# Fitting a nanobody to a NIPSNAP protein, edit by edit

The target is a NIPSNAP protein from Paraburkholderia, possibly one domain of it. The binder is a nanobody, a single antibody domain that reaches its target mainly through three loops, CDR1, CDR2 and CDR3. Structures and outcomes here are all computed, never measured, so whether any design really binds is unknown. Residues are numbered sequentially along each chain.

Target sequence: MFYELRTYICTPGRLHAVAERFEHPVLGIFHELGIQTIGFWTTEADSKSELIYLLKWNSEAERAEKMGAFLKDPRWLEAKLSSERDGPIVESFSAKTLTPTTFSALR

Starting design: QVQLVESGGGLVQSGDSLRLSCTASGRISGDVLVGWYRQAPGKRRELVADIVEDDIIVYADSVKGRFTISRDNTKDTVYLQMNSLKPEDTAVYYCNAEYGPSFGFYWGKGTQVTVSS

Folding the sequences together gives this model.
């Protein structure tokens, strides 16, 4: 069991578009696939807009299977096309796998 | 790190065909979403086509019926077949790959396509 912190650096001025795409359809797809979402946050500092979210995984095999299924969902492909008609809305992306400490409330 | 290299661009006349290739230095089979984008002079980059697997495909309305995206996993290559080219298709074409399980998000350097009337 581990957590995954995913960070999208949004194209300038497009944070709302990224958030809207997550709200519809991405969260619905995550729910259907049984992807455990802990939370979603935004930050706007130093001329950077970021959408950051935390997932929980029981295993690497679960992550590979479910994220693979997400990437193949036709609703995701249509949402990406629609949201990116005027260019990419995500400038860059990173992820970290996290192991909770014994003192963390999320264990 | 994955490197993407586009090729197949050039100068052609209206009505001609071209085939673009995007070759990856890593595997693009399975859970890899590969897309073609284009950027015309003075315009923003726009999504042209996306493919995952061999058959989960979307196209921008401006290219539907004229462009076909496909992949050859034995060569780690994605193709964009562009038929009935128009001057409006003139752009730098970029390949993009998103690797779901490995968290990769990569751009190529682009290939120029110029369509004269």

In the starting model, the nanobody sits against a target helix that offers greasy Leu71, Leu77 and Leu81 alongside positively charged Lys72 and Lys80. CDR1 and CDR2 cover much of this helix: binder Val52, Ile56 and Val58 supply greasy contact, while Asp31, Asp50 and Glu53 pair with the lysines. In CDR3, Phe103 reaches target Glu4, Arg6, Arg63, Phe93 and Ala95. Framework residues, including Tyr37, Arg45 and Trp107, meet the target around Glu84 to Pro88.

Each trial changes the reference, meaning the best design so far. The starting design is the first reference.

## Trial 1: V52A, V58F and Y59R

All three edits fall in CDR2. Val52 lies against target Lys72 and Leu77, and Val58 against Leu77, Glu78 and Leu81. Tyr59 has only marginal contact with Leu81. What happens when one valine shrinks, the other becomes a large ring, and the tyrosine gains a charge?

Prediction: The modelled interaction gets far weaker, and the reference stays. The model finds no dependable placement for the new side chains, so there are no new contacts to interpret. The changes in size may upset the packing around Leu77, but the trial cannot say which edit matters most.

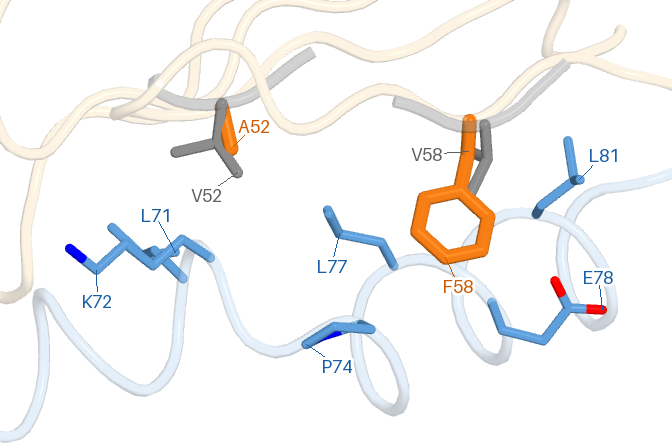
Close-up of V58F and V52A, with old side chains gray, new ones orange, and target residues Leu71, Lys72, Pro74, Leu77, Glu78 and Leu81 blue. In every panel, a dashed line is a polar contact in that particular model; the discussion ignores those that don't recur across predictions.

## Trial 2: D50S, V58A and Y59R

Asp50, in CDR2, forms a salt bridge with target Lys80. Val58 again covers Leu77, Glu78 and Leu81, and Tyr59 sits at the edge near Leu81. Can smaller side chains at 50 and 58, with arginine at 59, hold this surface?

Prediction: Again the modelled interaction gets far weaker, leaving the reference in place. Ser50 and Ala58 make no lasting contact, and Arg59 still only grazes Leu81. Asp31 also loses its salt bridge with Lys72. The likely reason is the combined loss of charge pairing and greasy surface, though the edits cannot be separated.

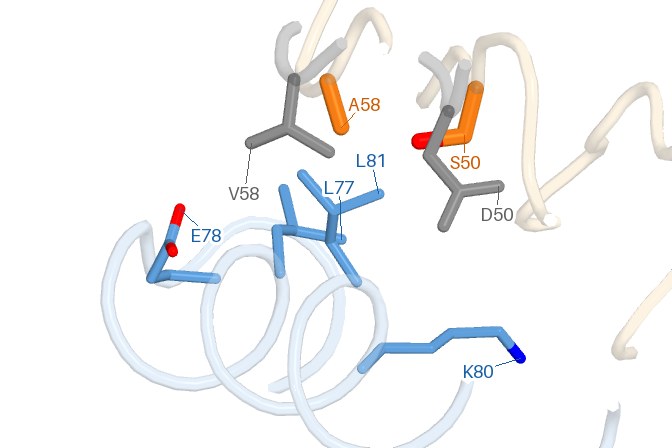
Close-up of V58A and D50S, with target residues Leu77, Glu78, Lys80 and Leu81.

## Trial 3: D50Y, E53D and I56L

Three CDR2 contacts change together. Asp50 pairs with target Lys80, Glu53 pairs with Lys72, and Ile56 lies against Lys72 and Leu77. Does a tyrosine at 50 work beside two conservative swaps?

Prediction: With this set, the modelled interaction gets weaker; the reference is kept. Tyr50 still touches Lys80 and Asp53 still pairs with Lys72, but Leu56 no longer reaches Leu77. Binder Leu33 and Val52 lose Leu77 too. Poorer cover of that leucine may explain the result, without singling out one edit.

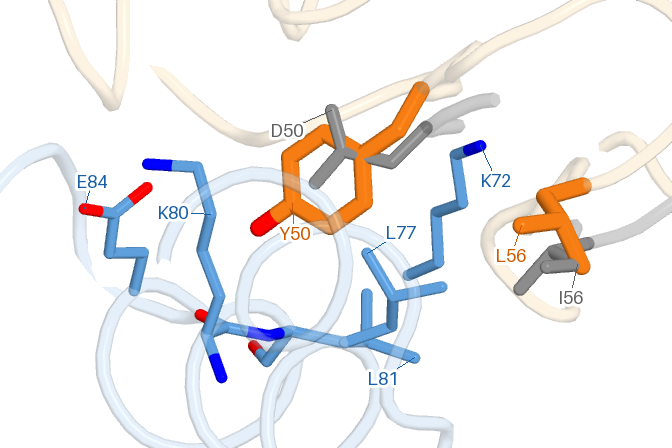
Close-up of D50Y and I56L, with target residues Lys72, Leu77, Lys80, Leu81 and Glu84.

## Trial 4: V58I

Val58 is now edited alone. It touches target Leu77, Glu78 and Leu81 from CDR2. Isoleucine is equally greasy and just one carbon larger. Is there room for it?

Prediction: The modelled interaction gets weaker, so valine stays in the reference. Ile58 keeps all three contacts, yet neighbouring Ile56 loses Leu77. A snug site that tolerates little extra bulk would fit this result, although the contacts alone do not prove it.

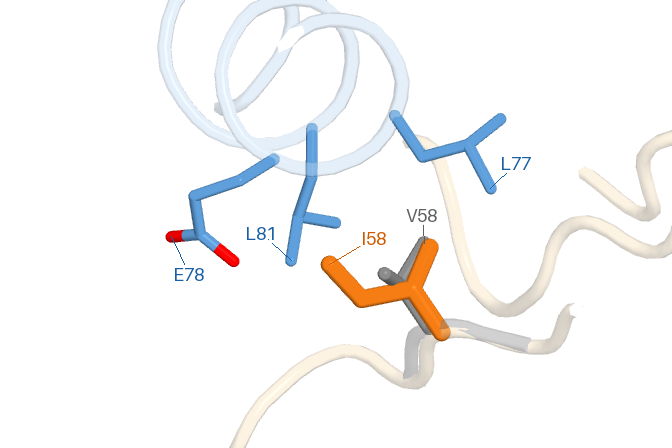
Close-up of V58I, with target residues Leu77, Glu78 and Leu81.

## Trial 5: V58W

The same valine, with the same three target neighbours, is replaced by tryptophan, the largest side chain. Does a broad aromatic surface serve better here?

Prediction: It is not favored: the modelled interaction gets far weaker, and the reference is unchanged. Trp58 has no reliable modelled position, so its contacts cannot be read. Its size is the probable problem.

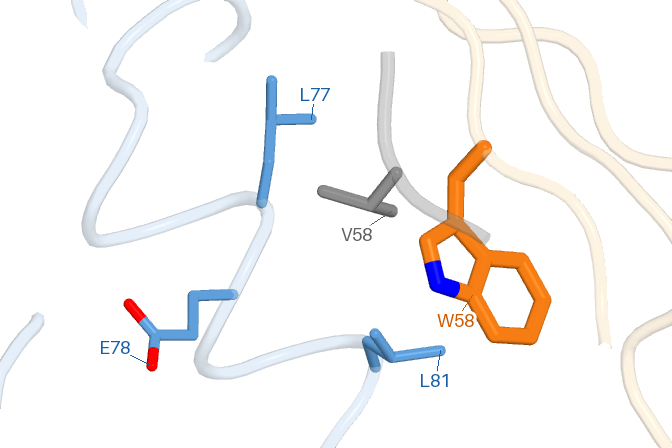
Close-up of V58W, with target residues Leu77, Glu78 and Leu81.

## Trial 6: G100F, F103R and F105M

These edits reshape CDR3. Gly100 has slight contact with target Leu71. Phe103 covers Glu4, Arg6, Arg63, Phe93 and Ala95, while Phe105 lies loosely near Val90 and Ser92. What happens if an aromatic ring appears at 100 while two others disappear?

Prediction: The modelled interaction gets stronger, and this triple edit becomes the new reference. Phe100 now meets Met67, Phe70 and Leu71. Arg103 has no lasting contact, and Met105 only skims Glu91. Greasy contact from Phe100 probably helps, but the three edits arrive together and cannot be credited separately.

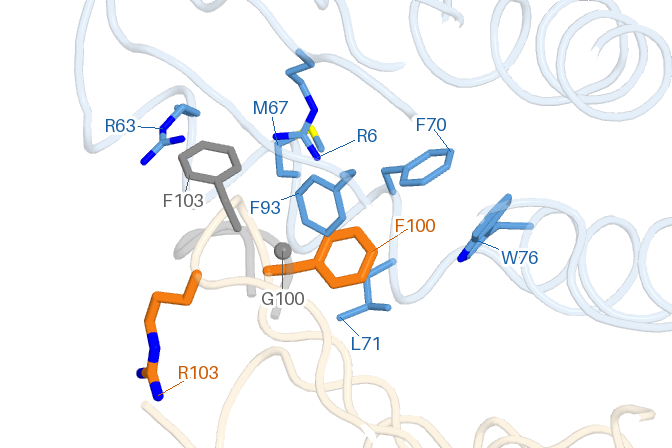
Close-up of G100F and F103R, with target residues Arg6, Arg63, Met67, Phe70, Leu71, Trp76 and Phe93.

## Trial 7: F100L

In the reference, Phe100 lies against target Met67, Phe70 and Leu71. Leucine remains greasy but is smaller and has no ring. Is greasiness enough?

Prediction: Not by this model; the modelled interaction gets weaker and Phe100 stays. Leu100 touches Leu71 and Phe93 but gives up Met67 and Phe70. Nearby binder Ser102 also loses its hydrogen bond to Arg63. The smaller side chain likely covers too little of the helix.

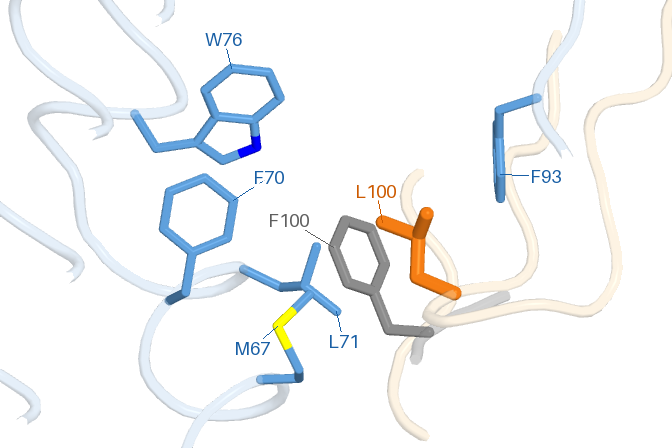
Close-up of F100L, with target residues Met67, Phe70, Leu71, Trp76 and Phe93.

## Trial 8: V52I

Val52, in CDR2, now touches target Leu71 and Leu77. Isoleucine adds one carbon. Does it fill the site better?

Prediction: The extra carbon does not help: the modelled interaction gets weaker, and the reference remains. Ile52 keeps Leu71 but loses Leu77, while binder Phe100 loses Met67 and Phe70. The added bulk may disturb neighbouring contacts.

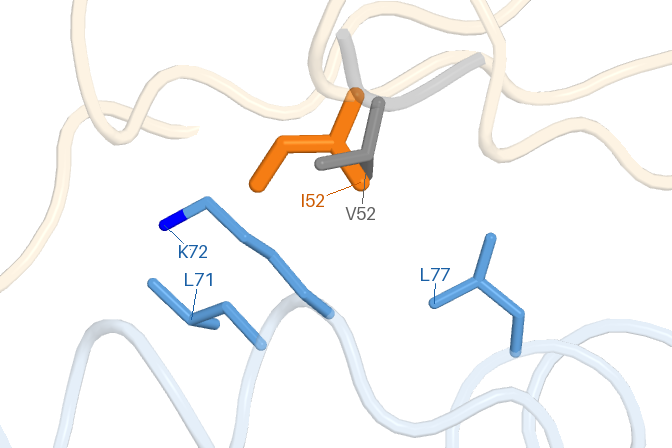
Close-up of V52I, with target residues Leu71, Lys72 and Leu77.

## Trial 9: D50Y

Asp50 has a salt bridge with target Lys80 and contact with Leu77. This time tyrosine is tested there alone. Can a ring replace a negative charge?

Prediction: The modelled interaction gets weaker, and Asp50 is retained. Tyr50 touches both Leu77 and Lys80 and forms a hydrogen bond to the backbone of Leu77. Even so, the salt bridge is gone, and binder Val52 and Val58 lose Leu77. Losing a charge opposite to lysine's is the likely cost.

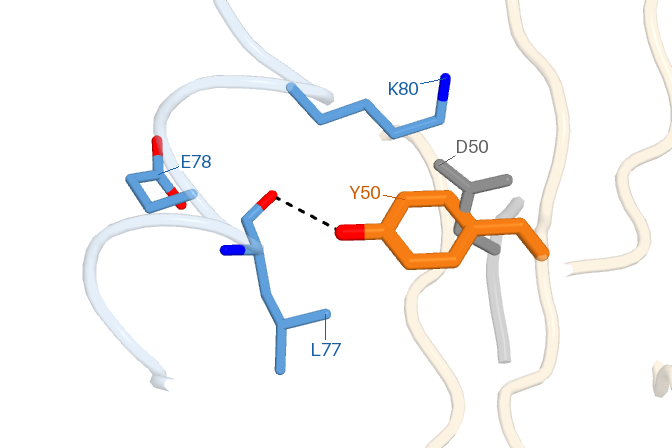
Close-up of D50Y, with target residues Leu77, Glu78 and Lys80.

## Trial 10: E98W

Glu98, in CDR3, lies against target Phe93. Tryptophan replaces its negative charge with a large aromatic surface. Which suits this spot?

Prediction: Here the modelled interaction gets stronger, and E98W joins the reference. Trp98 keeps Phe93 and adds Tyr8. Contact among aromatic side chains is a plausible reason, and since this is the only edit, the gain belongs to it.

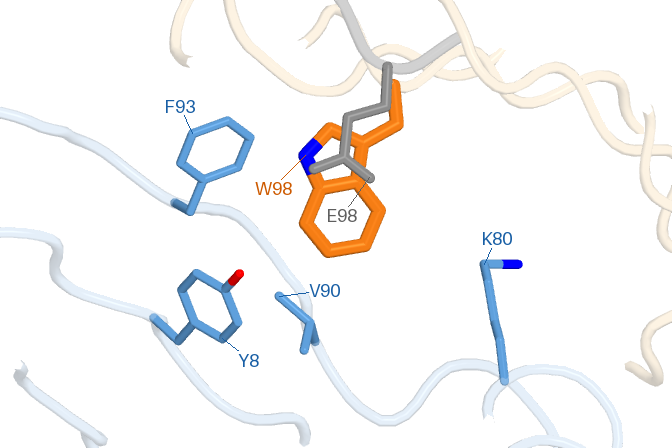
Close-up of E98W, with target residues Tyr8, Lys80, Val90 and Phe93.

## Trial 11: D55G

Asp55, in CDR2, has no lasting contact with the target. Glycine removes its side chain entirely. Does that matter?

Prediction: The modelled interaction stays about the same, and the reference is not replaced. Gly55 also makes no lasting contact; only small shifts appear elsewhere. A position facing away from the target would be expected to have little influence.

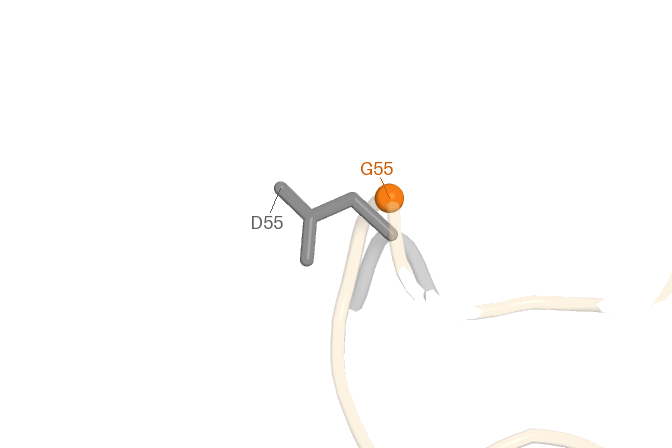
Close-up of D55G, with no target residue close enough to be drawn.

## Trial 12: P101T

Pro101, in CDR3, makes a backbone hydrogen bond to target Arg6 and touches Arg63 and Met67. How does threonine, more polar and more flexible, compare?

Prediction: Little separates the two, as the modelled interaction is roughly unchanged; proline stays in the reference. Thr101 keeps Met67, and its backbone hydrogen bond moves to Arg63. Binder Ser102 loses its own bond to Arg63, while Phe100 gains a backbone bond to Arg6. These exchanges may roughly balance.

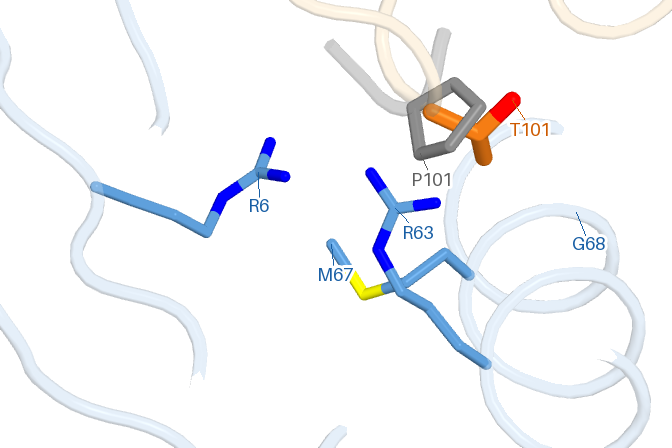
Close-up of P101T, with target residues Arg6, Arg63, Met67 and Gly68.

## Trial 13: D31N

Asp31, in CDR1, touches target Leu71 and forms a salt bridge with Lys72. Asparagine has a similar shape but no charge. Is the charge needed?

Prediction: The modelled interaction holds about level, and Asp31 remains in the reference. Asn31 keeps Leu71 but loses the salt bridge. Binder Glu53 still pairs with Lys72, which may soften the loss.

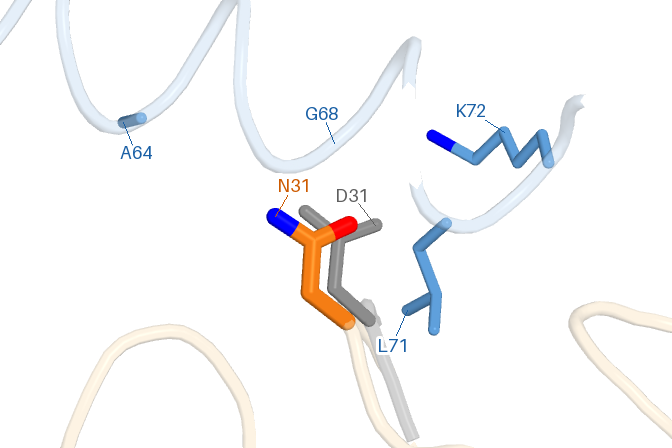
Close-up of D31N, with target residues Ala64, Gly68, Leu71 and Lys72.

## Trial 14: V32Y

Val32, in CDR1, makes only slight contact with target Leu71. Could a larger, aromatic tyrosine make more of the position?

Prediction: No gain is modelled; the interaction gets weaker, and the reference stands. Tyr32 still has only slight contact with Leu71. Around it, Asp31 loses Leu71, Phe100 loses Phe70, and Ser102 loses its hydrogen bond to Arg63. The bulky ring may be crowding its neighbours.

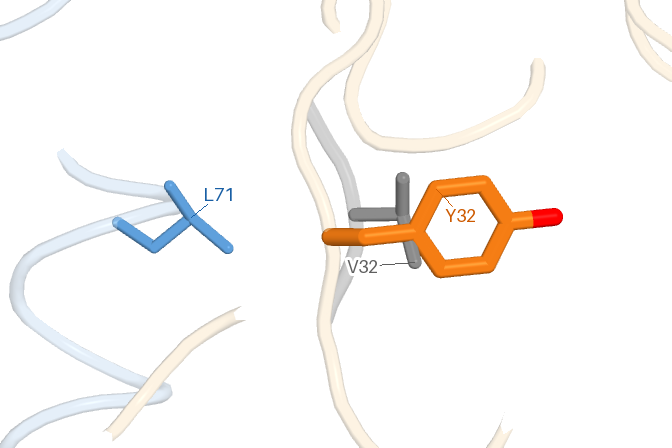
Close-up of V32Y, with target residue Leu71.

## Trial 15: E53S

Glu53, in CDR2, forms a salt bridge with target Lys72. Serine is shorter and uncharged. What does the interface lose?

Prediction: Surprisingly little: the modelled interaction is about the same, and Glu53 stays. Ser53 has no lasting target contact. Asp31 still pairs with Lys72, so one acidic partner may be enough there.

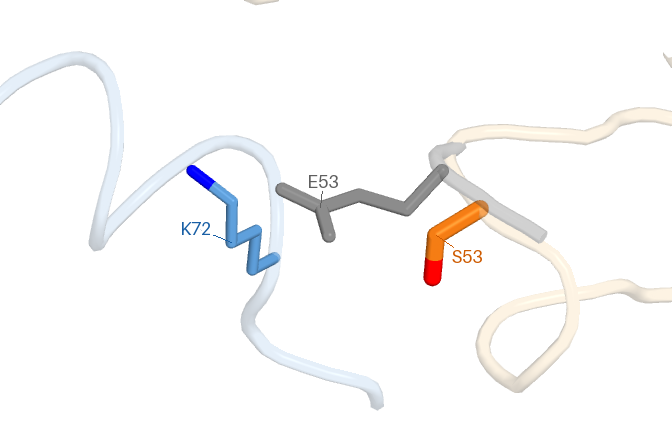
Close-up of E53S, with target residue Lys72.

## Trial 16: D31M, I57V and M105S

Asp31 touches target Leu71 and pairs with Lys72. Ile57, in CDR2, lies at the fringe near Leu77, and Met105, in CDR3, covers Val90 and Glu91. What follows when all three change?

Prediction: The modelled interaction gets far weaker, and the reference is kept. Met31 and Val57 make no lasting contact, while Ser105 moves to Phe93. Phe100 loses Phe70, and Ser102 loses its bond to Arg63. Reduced contact across several loops is a likely cause, but no single edit can be blamed.

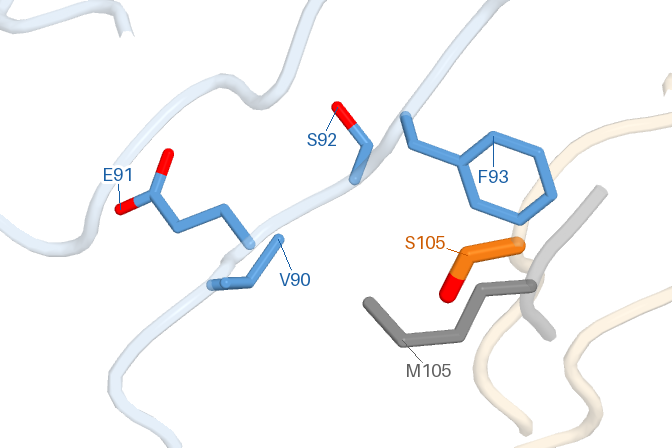
Close-up of M105S, with target residues Val90, Glu91, Ser92 and Phe93.

## The final design

The overall best is the reference set in trial 10, carrying G100F, F103R, F105M and E98W. Its modelled interaction is far stronger than that of the starting design.

Final design: QVQLVESGGGLVQSGDSLRLSCTASGRISGDVLVGWYRQAPGKRRELVADIVEDDIIVYADSVKGRFTISRDNTKDTVYLQMNSLKPEDTAVYYCNAWYFPSRGMYWGKGTQVTVSS

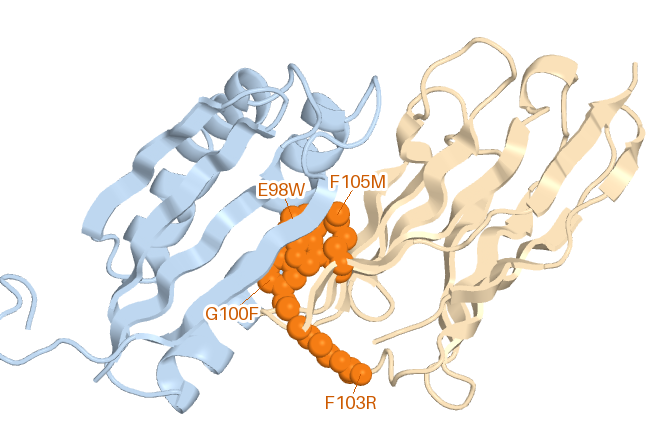
The whole final complex, with the target pale blue, the binder pale orange, and the side chains that differ from the start shown as orange spheres.

## What this target wants from a binder

The predictions favor a compact, greasy CDR2 against the target helix. Valine is the best choice tried at binder positions 52 and 58, near Leu77. Isoleucine is weaker at each, and tryptophan at 58 is far weaker. Alanine at either position appears only in mixed edits that fail badly, so its own cost is unclear.

Position 50 favors a negative charge facing Lys80: tyrosine alone is weaker despite new contacts. Near Lys72, the acids at 31 and 53 each seem replaceable singly, by asparagine and serine respectively. Losing both at once is untested.

In CDR3, position 100 favors a large aromatic side chain against Met67, Phe70 and Leu71, since phenylalanine outperforms leucine. Position 98 favors tryptophan beside Tyr8 and Phe93. Arginine at 103 and methionine at 105 belong to a successful set, but their separate value is unknown. Position 101 accepts proline or threonine about equally.

The predictions advise against extra bulk at 32, 52 and 58, and against giving up the charge at 50. Position 55, away from the target, offers little to gain from the one edit tried.